Substitutions in a minibinder against dephospho-CoA kinase domain-containing protein

The binder covers a mostly helical face of its target, where exposed hydrophobic side chains lie beside a few strand residues and a lysine-rich stretch. The target is isoform 2 of dephospho-CoA kinase domain-containing protein from Laurasiatheria, possibly just one domain of it. All structures and effects on binding described here are computed, and none has been measured in a laboratory.

Target sequence: MFLVGLTGGIASGKSSVIQVFQQLGCAVIDVDIIARHIVQPGYPAHRRIVEAFGTEVLLENGDIDRKVLGDLIFNQPDRRHLLNSITHPEICKEMMKETFKYFLRGYRYVILDIPLLFETKKLLKYMKHTVVVYW

Starting binder, a helical protein of 92 residues: SMLDLLKDFFELFVDLWDALGSISSSARSKYERIISRGEALIEKGERLLESGKLSSAEAEMTRNQINMLSFMVAFGKSFLEDYGYLERWRNQ

In silico complex, binder last:
């Protein structure tokens, strides 16, 4: 089984590359979907975000207001690093769970679709194989 | 043997899974141990491949285990960096 990190900007044609891999029978793990999933109410990351940033980052229904949180950390590297330290363990746990499922199912290729805003270079520098689409 | 490597691989996966849920002061040593054990298992798998004693199917499984181990080591290294940064930030 080959693990391939795929990165690139939204406008880079990455979605078309992903569709080709899926048509070829590759498994694709969407890290942005995982990132949205693990911050839902009831998850450890949700509690830790509220503890670190206050209830001001919540919507009325208790979900994380991603725009408010994004604006809060936009120009504040220390707050951005804190948020990453809260979310990275949970994202990587889900990524590892999904990768392990494909390993057990005998997939030859597993594509990790990692958005640039997730600091993918830190994880990717330790990976053996990476594909960059336009960046 | 390949079966011994497979057992050690699953044990390391469980250890990494348990460590990923922790931000305690003891988590640092867990990640360091996981990285060291993972790298040792990669070398063991590479020696098995070089031995010439594996069937084609066993060699394919061994390569898949090495690739998954490399992925787990990459996670451990990434978290060790994040943990160190978080600790410095919290102690300011």
């Amino acid at each position: 089984m080959f693990l391939v990190g795929l990165t690139g900007g939204i406008a880079s044609g990455k979605s078309s590359v992903i569709q080709v891999f899926q048509q070829l029978g590759c498994a694709v793990i969407d890290v942005d979907i995982i990132a949205r999933h693990i911050v839902q109410p009831g998850y450890p990351a949700h509690r830790r975000i509220v503890e670190a940033f206050g209830t001001e980052v919540l919507l009325e229904n208790g979900d994380i207001d991603r725009k408010v949180l994004g604006d809060l950390i936009f120009n504040q590297p220390d707050r951005r690093h804190l948020l990453n330290s809260i979310t990275h363990p949970e994202i990587c746990k889900e990524m590892m769970k999904e990768t392990f499922k494909y390993f057990l199912r005998g997939y030859r290729y597993v594509i990790l679709d990692i958005p640039l805003l997730f600091e993918t270079k830190k994880l990717l520098k330790y990976m053996k194989h990476t594909v960059v689409v336009y960046w | 043997s390949m079966l011994d490597l497979l057992k050690d691989f699953f044990e390391l996966f469980v250890d990494l899974w348990d460590a990923l849920g922790s931000i305690s002061s003891s988590a640092r040593s867990k990640y360091e141990r996981i990285i060291s054990r993972g790298e040792a298992l990669i070398e063991k798998g590479e020696r098995l491949l070089e031995s010439g004693k594996l069937s084609s199917a066993e060699a394919e499984m061994t390569r898949n285990q090495i690739n998954m181990l490399s992925f787990m080591v990459a996670f451990g290294k990434s978290f060790l960096e994040d943990y160190g940064y978080l600790e410095r930030w919290r102690n300011q």

Each round alters the working design, meaning the best binder predicted up to that point. Substituted positions always belong to the binder.

1. Q: What does F13→Y do in the binder's first helix?
A: Predicted binding is essentially unchanged, and F13 stays. Both rings lie against target M96 and F100, so the added hydroxyl brings no new partner. Small gains elsewhere, such as binder M61 reaching target F103, make no clear difference.

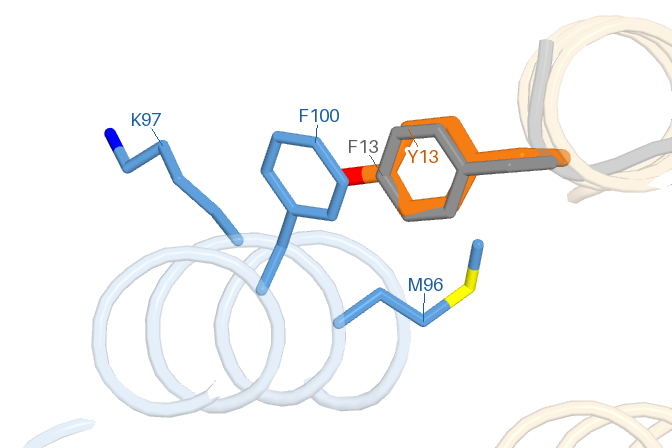
F13→Y beside target M96, K97 and F100, with the old side chain in gray, the new one in orange and target residues in blue. Here and below, any dashes link polar atoms that lie close in one sampled model; the discussion ignores those that don't recur across predictions.

2. Q: How does the design fare with N67→E + D82→E, both in the third helix?
A: It is a poorer predicted binder, and the pair is dropped. Binder N67 had hydrogen-bonded to the backbone of target M1, while binder D82 had a hydrogen bond to target H88 and a salt bridge to K122. The variant cannot be placed reliably on the target, so neither longer side chain can be singled out.

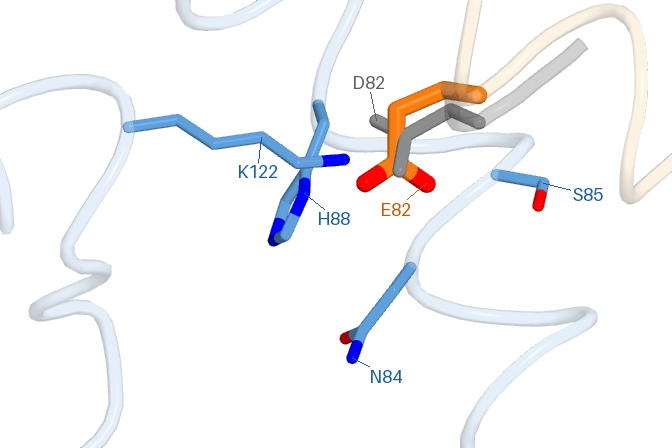
D82→E with target N84, S85, H88 and K122.

3. Q: What follows from F10→H + N64→Q?
A: The pair is predicted to weaken binding and is discarded. Originally, binder F10 rests on target F100 and L104, and binder N64 touches target F103 and hydrogen-bonds to the M1 backbone. No dependable new pose emerges. A more polar ring on a greasy patch or an overlong amide could be responsible.

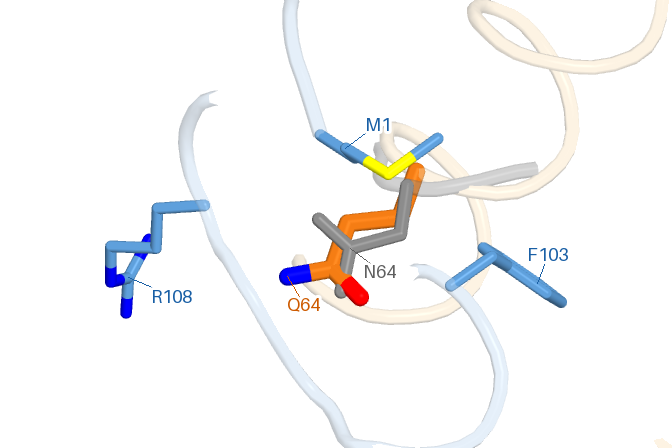
N64→Q with target M1, F103 and R108.

4. Q: What is the effect of L20→F + F75→Y?
A: Predicted binding stays about level, so the working design stands. Binder F20 keeps the leucine's contacts with target K93 and M96 and adds C92. Binder Y75 still meets target C92, M95 and L123 but gives up M96. The site appears to accommodate the larger side chains without rewarding them.

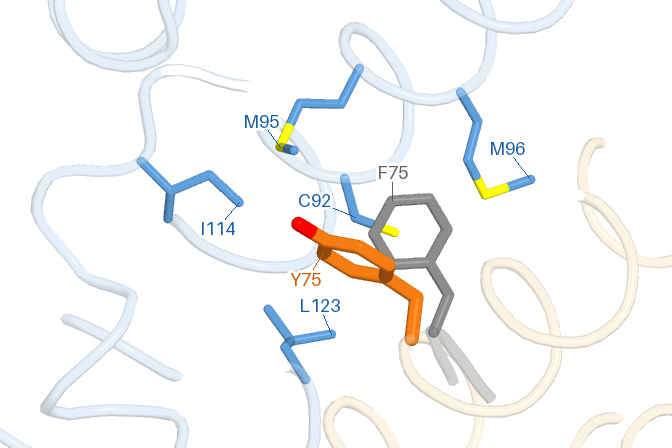
F75→Y with target C92, M95, M96, I114 and L123.

5. Q: How does N64→M + S78→R compare with the working design?
A: This variant is a poorer predicted binder and is set aside. Methionine cannot repeat the hydrogen bond from binder N64 to target M1. Arginine puts a long cation where binder S78 only grazed target K122, L123 and Y126. Either could be costly, but the new pose is too uncertain to tell.

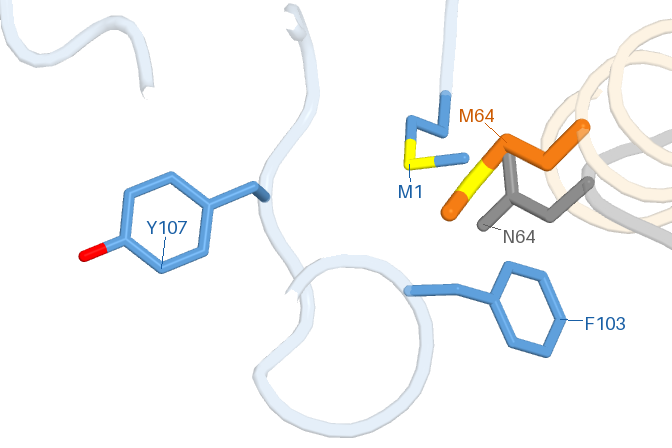
N64→M with target M1, F103 and Y107.

6. Q: What happens with M68→V alone?
A: Binding is predicted to weaken, and methionine stays. Binder M68 reaches target T99 and F100, whereas the valine variant has no trustworthy pose. Valine is shorter, branched near the backbone and less suited to a helix, so it probably fills this hydrophobic space less well.

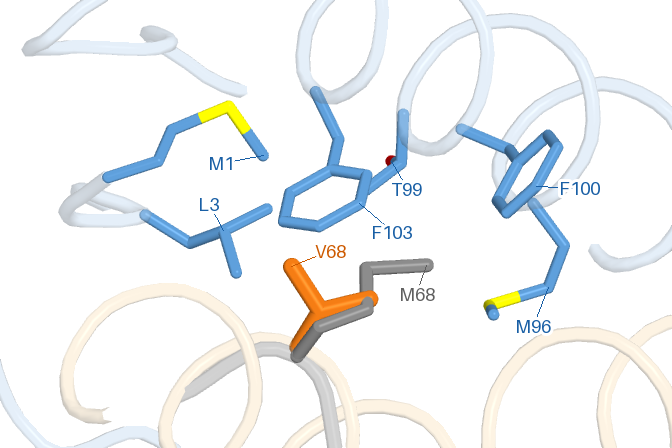
M68→V with target M1, L3, M96, T99, F100 and F103.

7. Q: Where does N64→A + E81→I leave the design?
A: It becomes a poorer predicted binder, so neither substitution is kept. Binder N64 had bonded to the target M1 backbone, and binder E81 had a salt bridge to target K125 and a hydrogen bond to Y126. Nonpolar side chains can do none of this, a plausible explanation, although the variant's placement is unresolved.

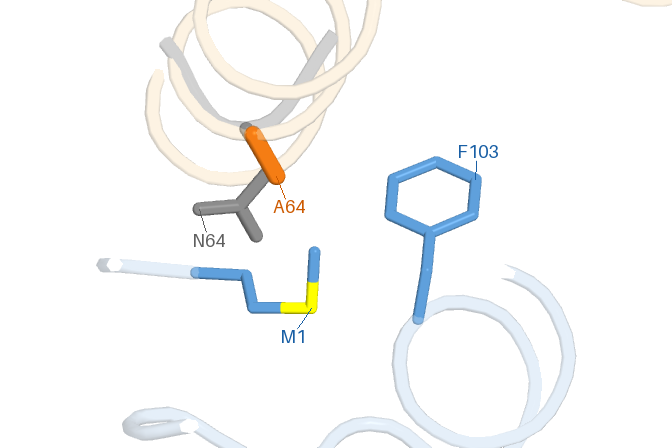
N64→A with target M1 and F103.

8. Q: What comes of Q65→I + K77→Y + D82→E?
A: Together they are predicted to strengthen binding, and all enter the working design. Binder I65 settles against target F103, which glutamine only brushed. Binder Y77 replaces lysine against target Y126, while binder E82 loses the aspartate's bonds to target H88 and K122. Better nonpolar packing may outweigh that loss, but the credit cannot be divided.

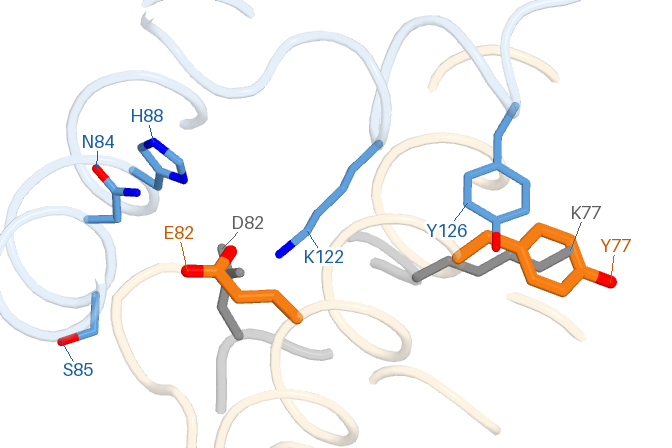
D82→E and K77→Y with target N84, S85, H88, K122 and Y126.

9. Q: How does the design respond to W17→M + Y83→E?
A: The result is a better predicted binder, and both are carried forward. Binder M17 keeps the tryptophan's contacts with target K93 and K97 and also reaches M96, perhaps because a flexible chain fits more closely. Binder position 83 has no lasting target contact before or after, though an indirect contribution remains possible.

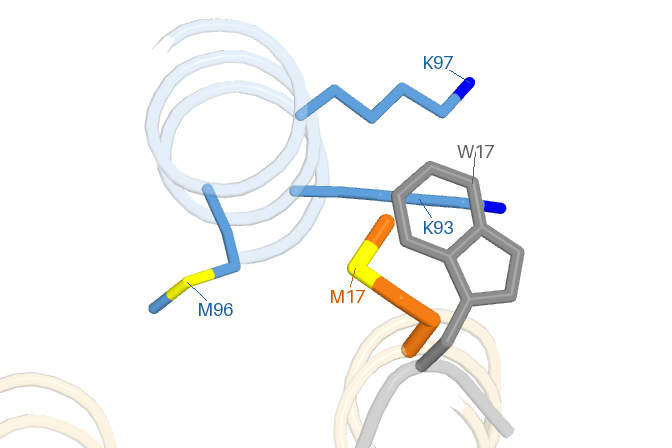
W17→M with target K93, M96 and K97.

10. Q: What does Y77→F + E82→Q do?
A: It makes no appreciable difference to predicted binding and is not adopted. Binder F77 lies against target Y126 as tyrosine did, suggesting that the hydroxyl is dispensable. Binder Q82 hydrogen-bonds to target H88 and E119, where glutamate merely skimmed H88, yet these bonds bring no net gain.

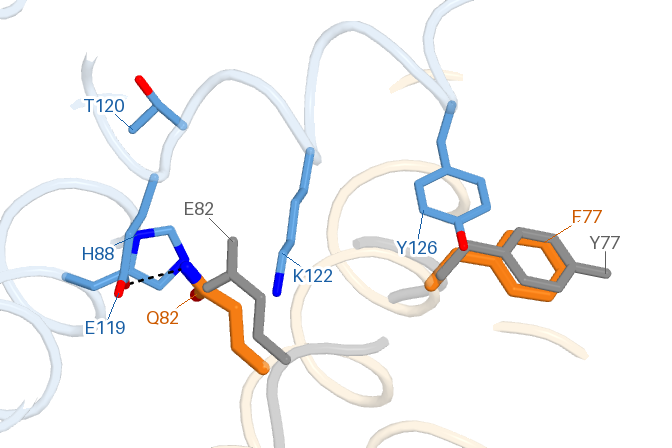
E82→Q and Y77→F with target H88, E119, T120, K122 and Y126.

11. Q: What is the result of M68→E + A74→K?
A: The variant is a far poorer predicted binder and is rejected. Binder M68 had nestled among target M1, T99, F100 and F103, and binder A74 sat against target Y126. No convincing pose is found. Burying charges at these close-packed sites is probably expensive, though their separate costs are unknown.

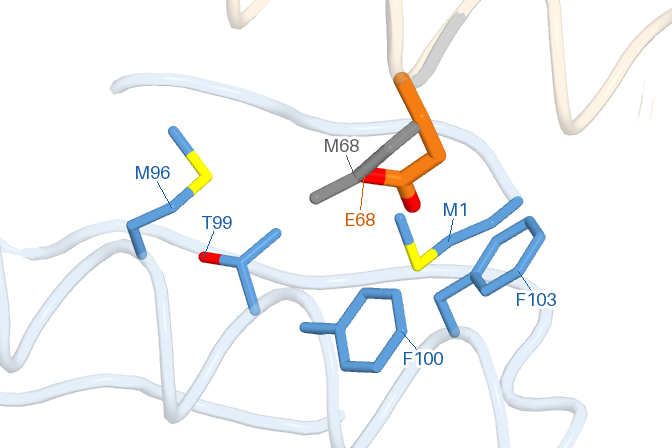
M68→E, with the variant laid onto the earlier design's pose beside target M1, M96, T99, F100 and F103.

12. Q: What does N67→E do by itself?
A: It is predicted to weaken binding sharply, so N67 remains. The hydrogen bond from binder position 67 moves from the backbone of target M1 to that of L3, and the glutamate also touches K128. Farther along the helix, binder E81 loses its bonds to target K125 and Y126. In this sequence, the new contacts may come at the expense of the old ones.

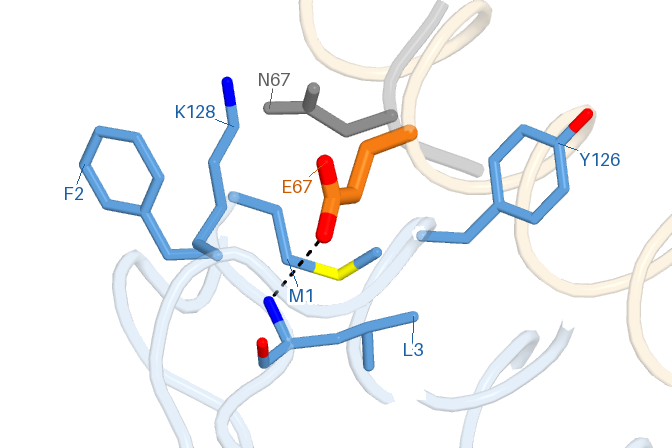
N67→E with target M1, F2, L3, Y126 and K128.

13. Q: How does F13→Y fare in the present working design?
A: This time it gives a better predicted binder and is kept. The ring still rests on target M96 and F100, so the contacts do not explain the gain. The surrounding sequence has changed since round 1, including nearby binder position 17, and that may matter.

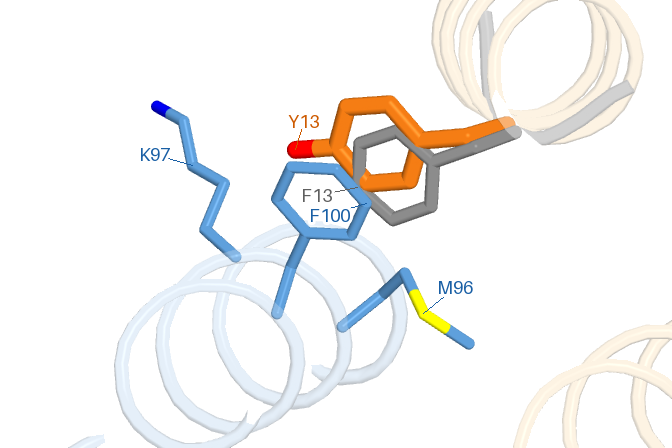
F13→Y with target M96, K97 and F100.

14. Q: What is the effect of Y77→A?
A: Predicted binding weakens greatly, and tyrosine is retained. Alanine loses the contact with target Y126 and only grazes K122. Binder E81 also loses its hydrogen bond to Y126, and binder F71 and A74 part from target M127. A large side chain at 77 seems to steady this whole region.

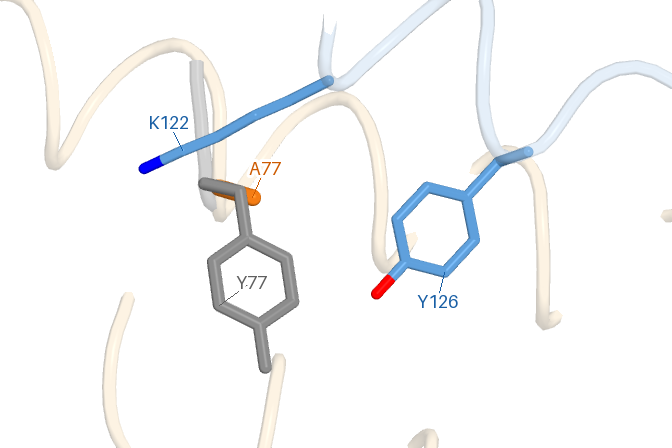
Y77→A with target K122 and Y126.

15. Q: What happens with I65→T + N67→E?
A: The pair is predicted to strengthen binding and joins the working design. Binder T65 keeps only a faint contact with target F103. Binder E67 gives up the bond to target M1 but lies along M1, F2 and L3, hydrogen-bonds to the L3 backbone and H129, and forms a salt bridge with K128. Unlike in round 12, binder E81 keeps its partners. T65, the earlier Y13 or both may allow this fit, so the glutamate's value appears to depend on context.

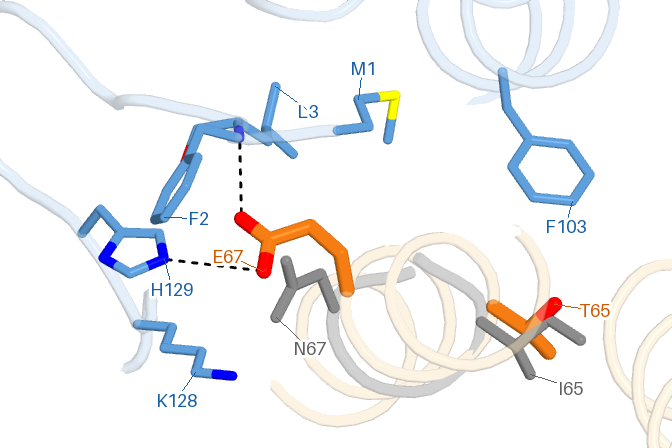
N67→E and I65→T with target M1, F2, L3, F103, K128 and H129.

16. Q: How does E82→K turn out?
A: It yields a much poorer predicted binder and is discarded. Binder E82 had leaned on target K121, whereas lysine makes only glancing contact with H88 and T120. Binder S78 also loses its hydrogen bond to the target K121 backbone. Repulsion from the target's lysines is a likely cause, since aspartate, glutamate and glutamine are all tolerated here.

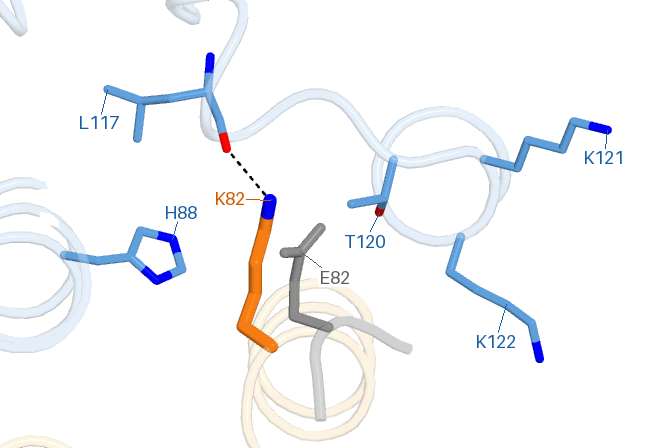
E82→K with target H88, L117, T120, K121 and K122.

17. Q: What follows from M17→E + Y77→V?
A: Binding is predicted to weaken severely, and both are dropped. Binder M17 had lain against target K93, M96 and K97, and binder Y77 against target Y126. The variant has no reliable pose. Valine may be too short, as alanine seemed to be, and glutamate may suit M96 poorly despite the flanking lysines.

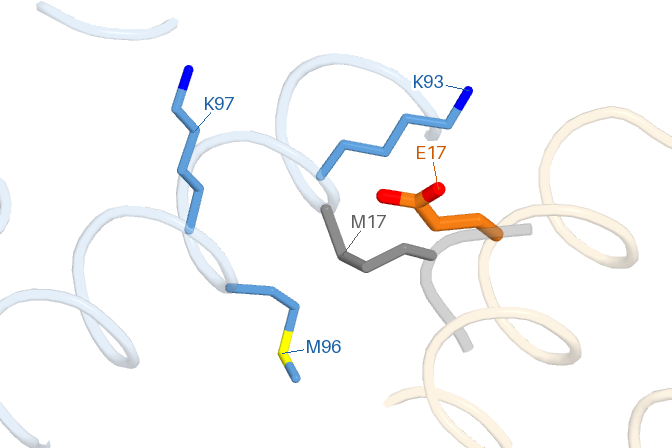
M17→E with target K93, M96 and K97.

18. Q: What does N64→D do?
A: Predicted binding holds about steady, and N64 stays. Aspartate, nearly the same shape, preserves the hydrogen bond to the target M1 backbone and the contacts with M1 and F103. It adds a salt bridge to target R108, whose benefit may be offset by the cost of shielding a charge from water.

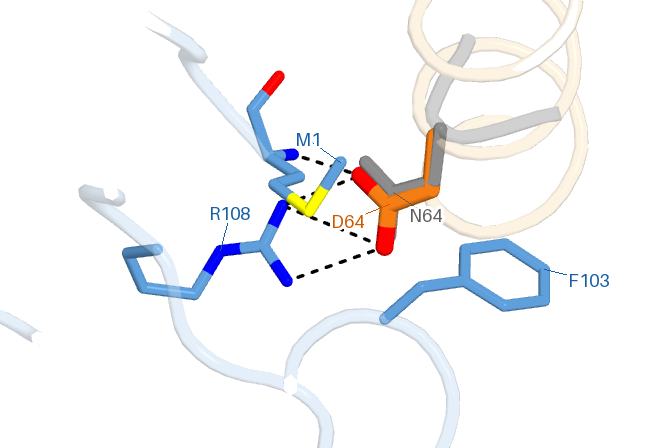
N64→D with target M1, F103 and R108.

The best design overall comes from round 15 and is a far better predicted binder than the start, with a confidently modelled interface. It carries F13→Y + W17→M + Q65→T + N67→E + K77→Y + D82→E + Y83→E.

Final sequence: SMLDLLKDFFELYVDLMDALGSISSSARSKYERIISRGEALIEKGERLLESGKLSSAEAEMTRNTIEMLSFMVAFGYSFLEEEGYLERWRNQ

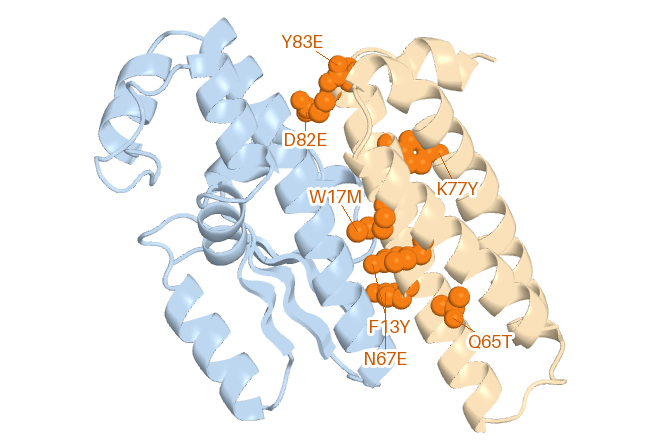
The whole final complex, with the target in pale blue, the binder in pale orange and side chains that differ from the start as orange spheres.

What this target wants, according to the predictions, is first a well-covered hydrophobic center. Binder F9, F10, Y13, L16 and M17 cover target M96, F100 and F103 from the first helix. From the third, M68, F71 and F75 span target L3, M95, M96, T99 and L123. The predictions favor a long, flexible nonpolar side chain at binder position 68, and methionine also serves well at 17. Near target Y126 they favor an aromatic ring at binder position 77, with alanine retained at 74.

At the edges, the predictions favor polar groups that fit their partners. Binder position 64 suits asparagine or aspartate, which bond to the target M1 backbone. Glutamate at 67 can engage target L3, K128 and H129, but helps only in the sequence that also has Y13 and T65. Binder E81 pairs with target K125 and Y126, and position 82 accepts an acidic or neutral polar residue. The things to avoid are shortening binder positions 68 or 77, putting charge into the hydrophobic center, and placing a positive residue at 82.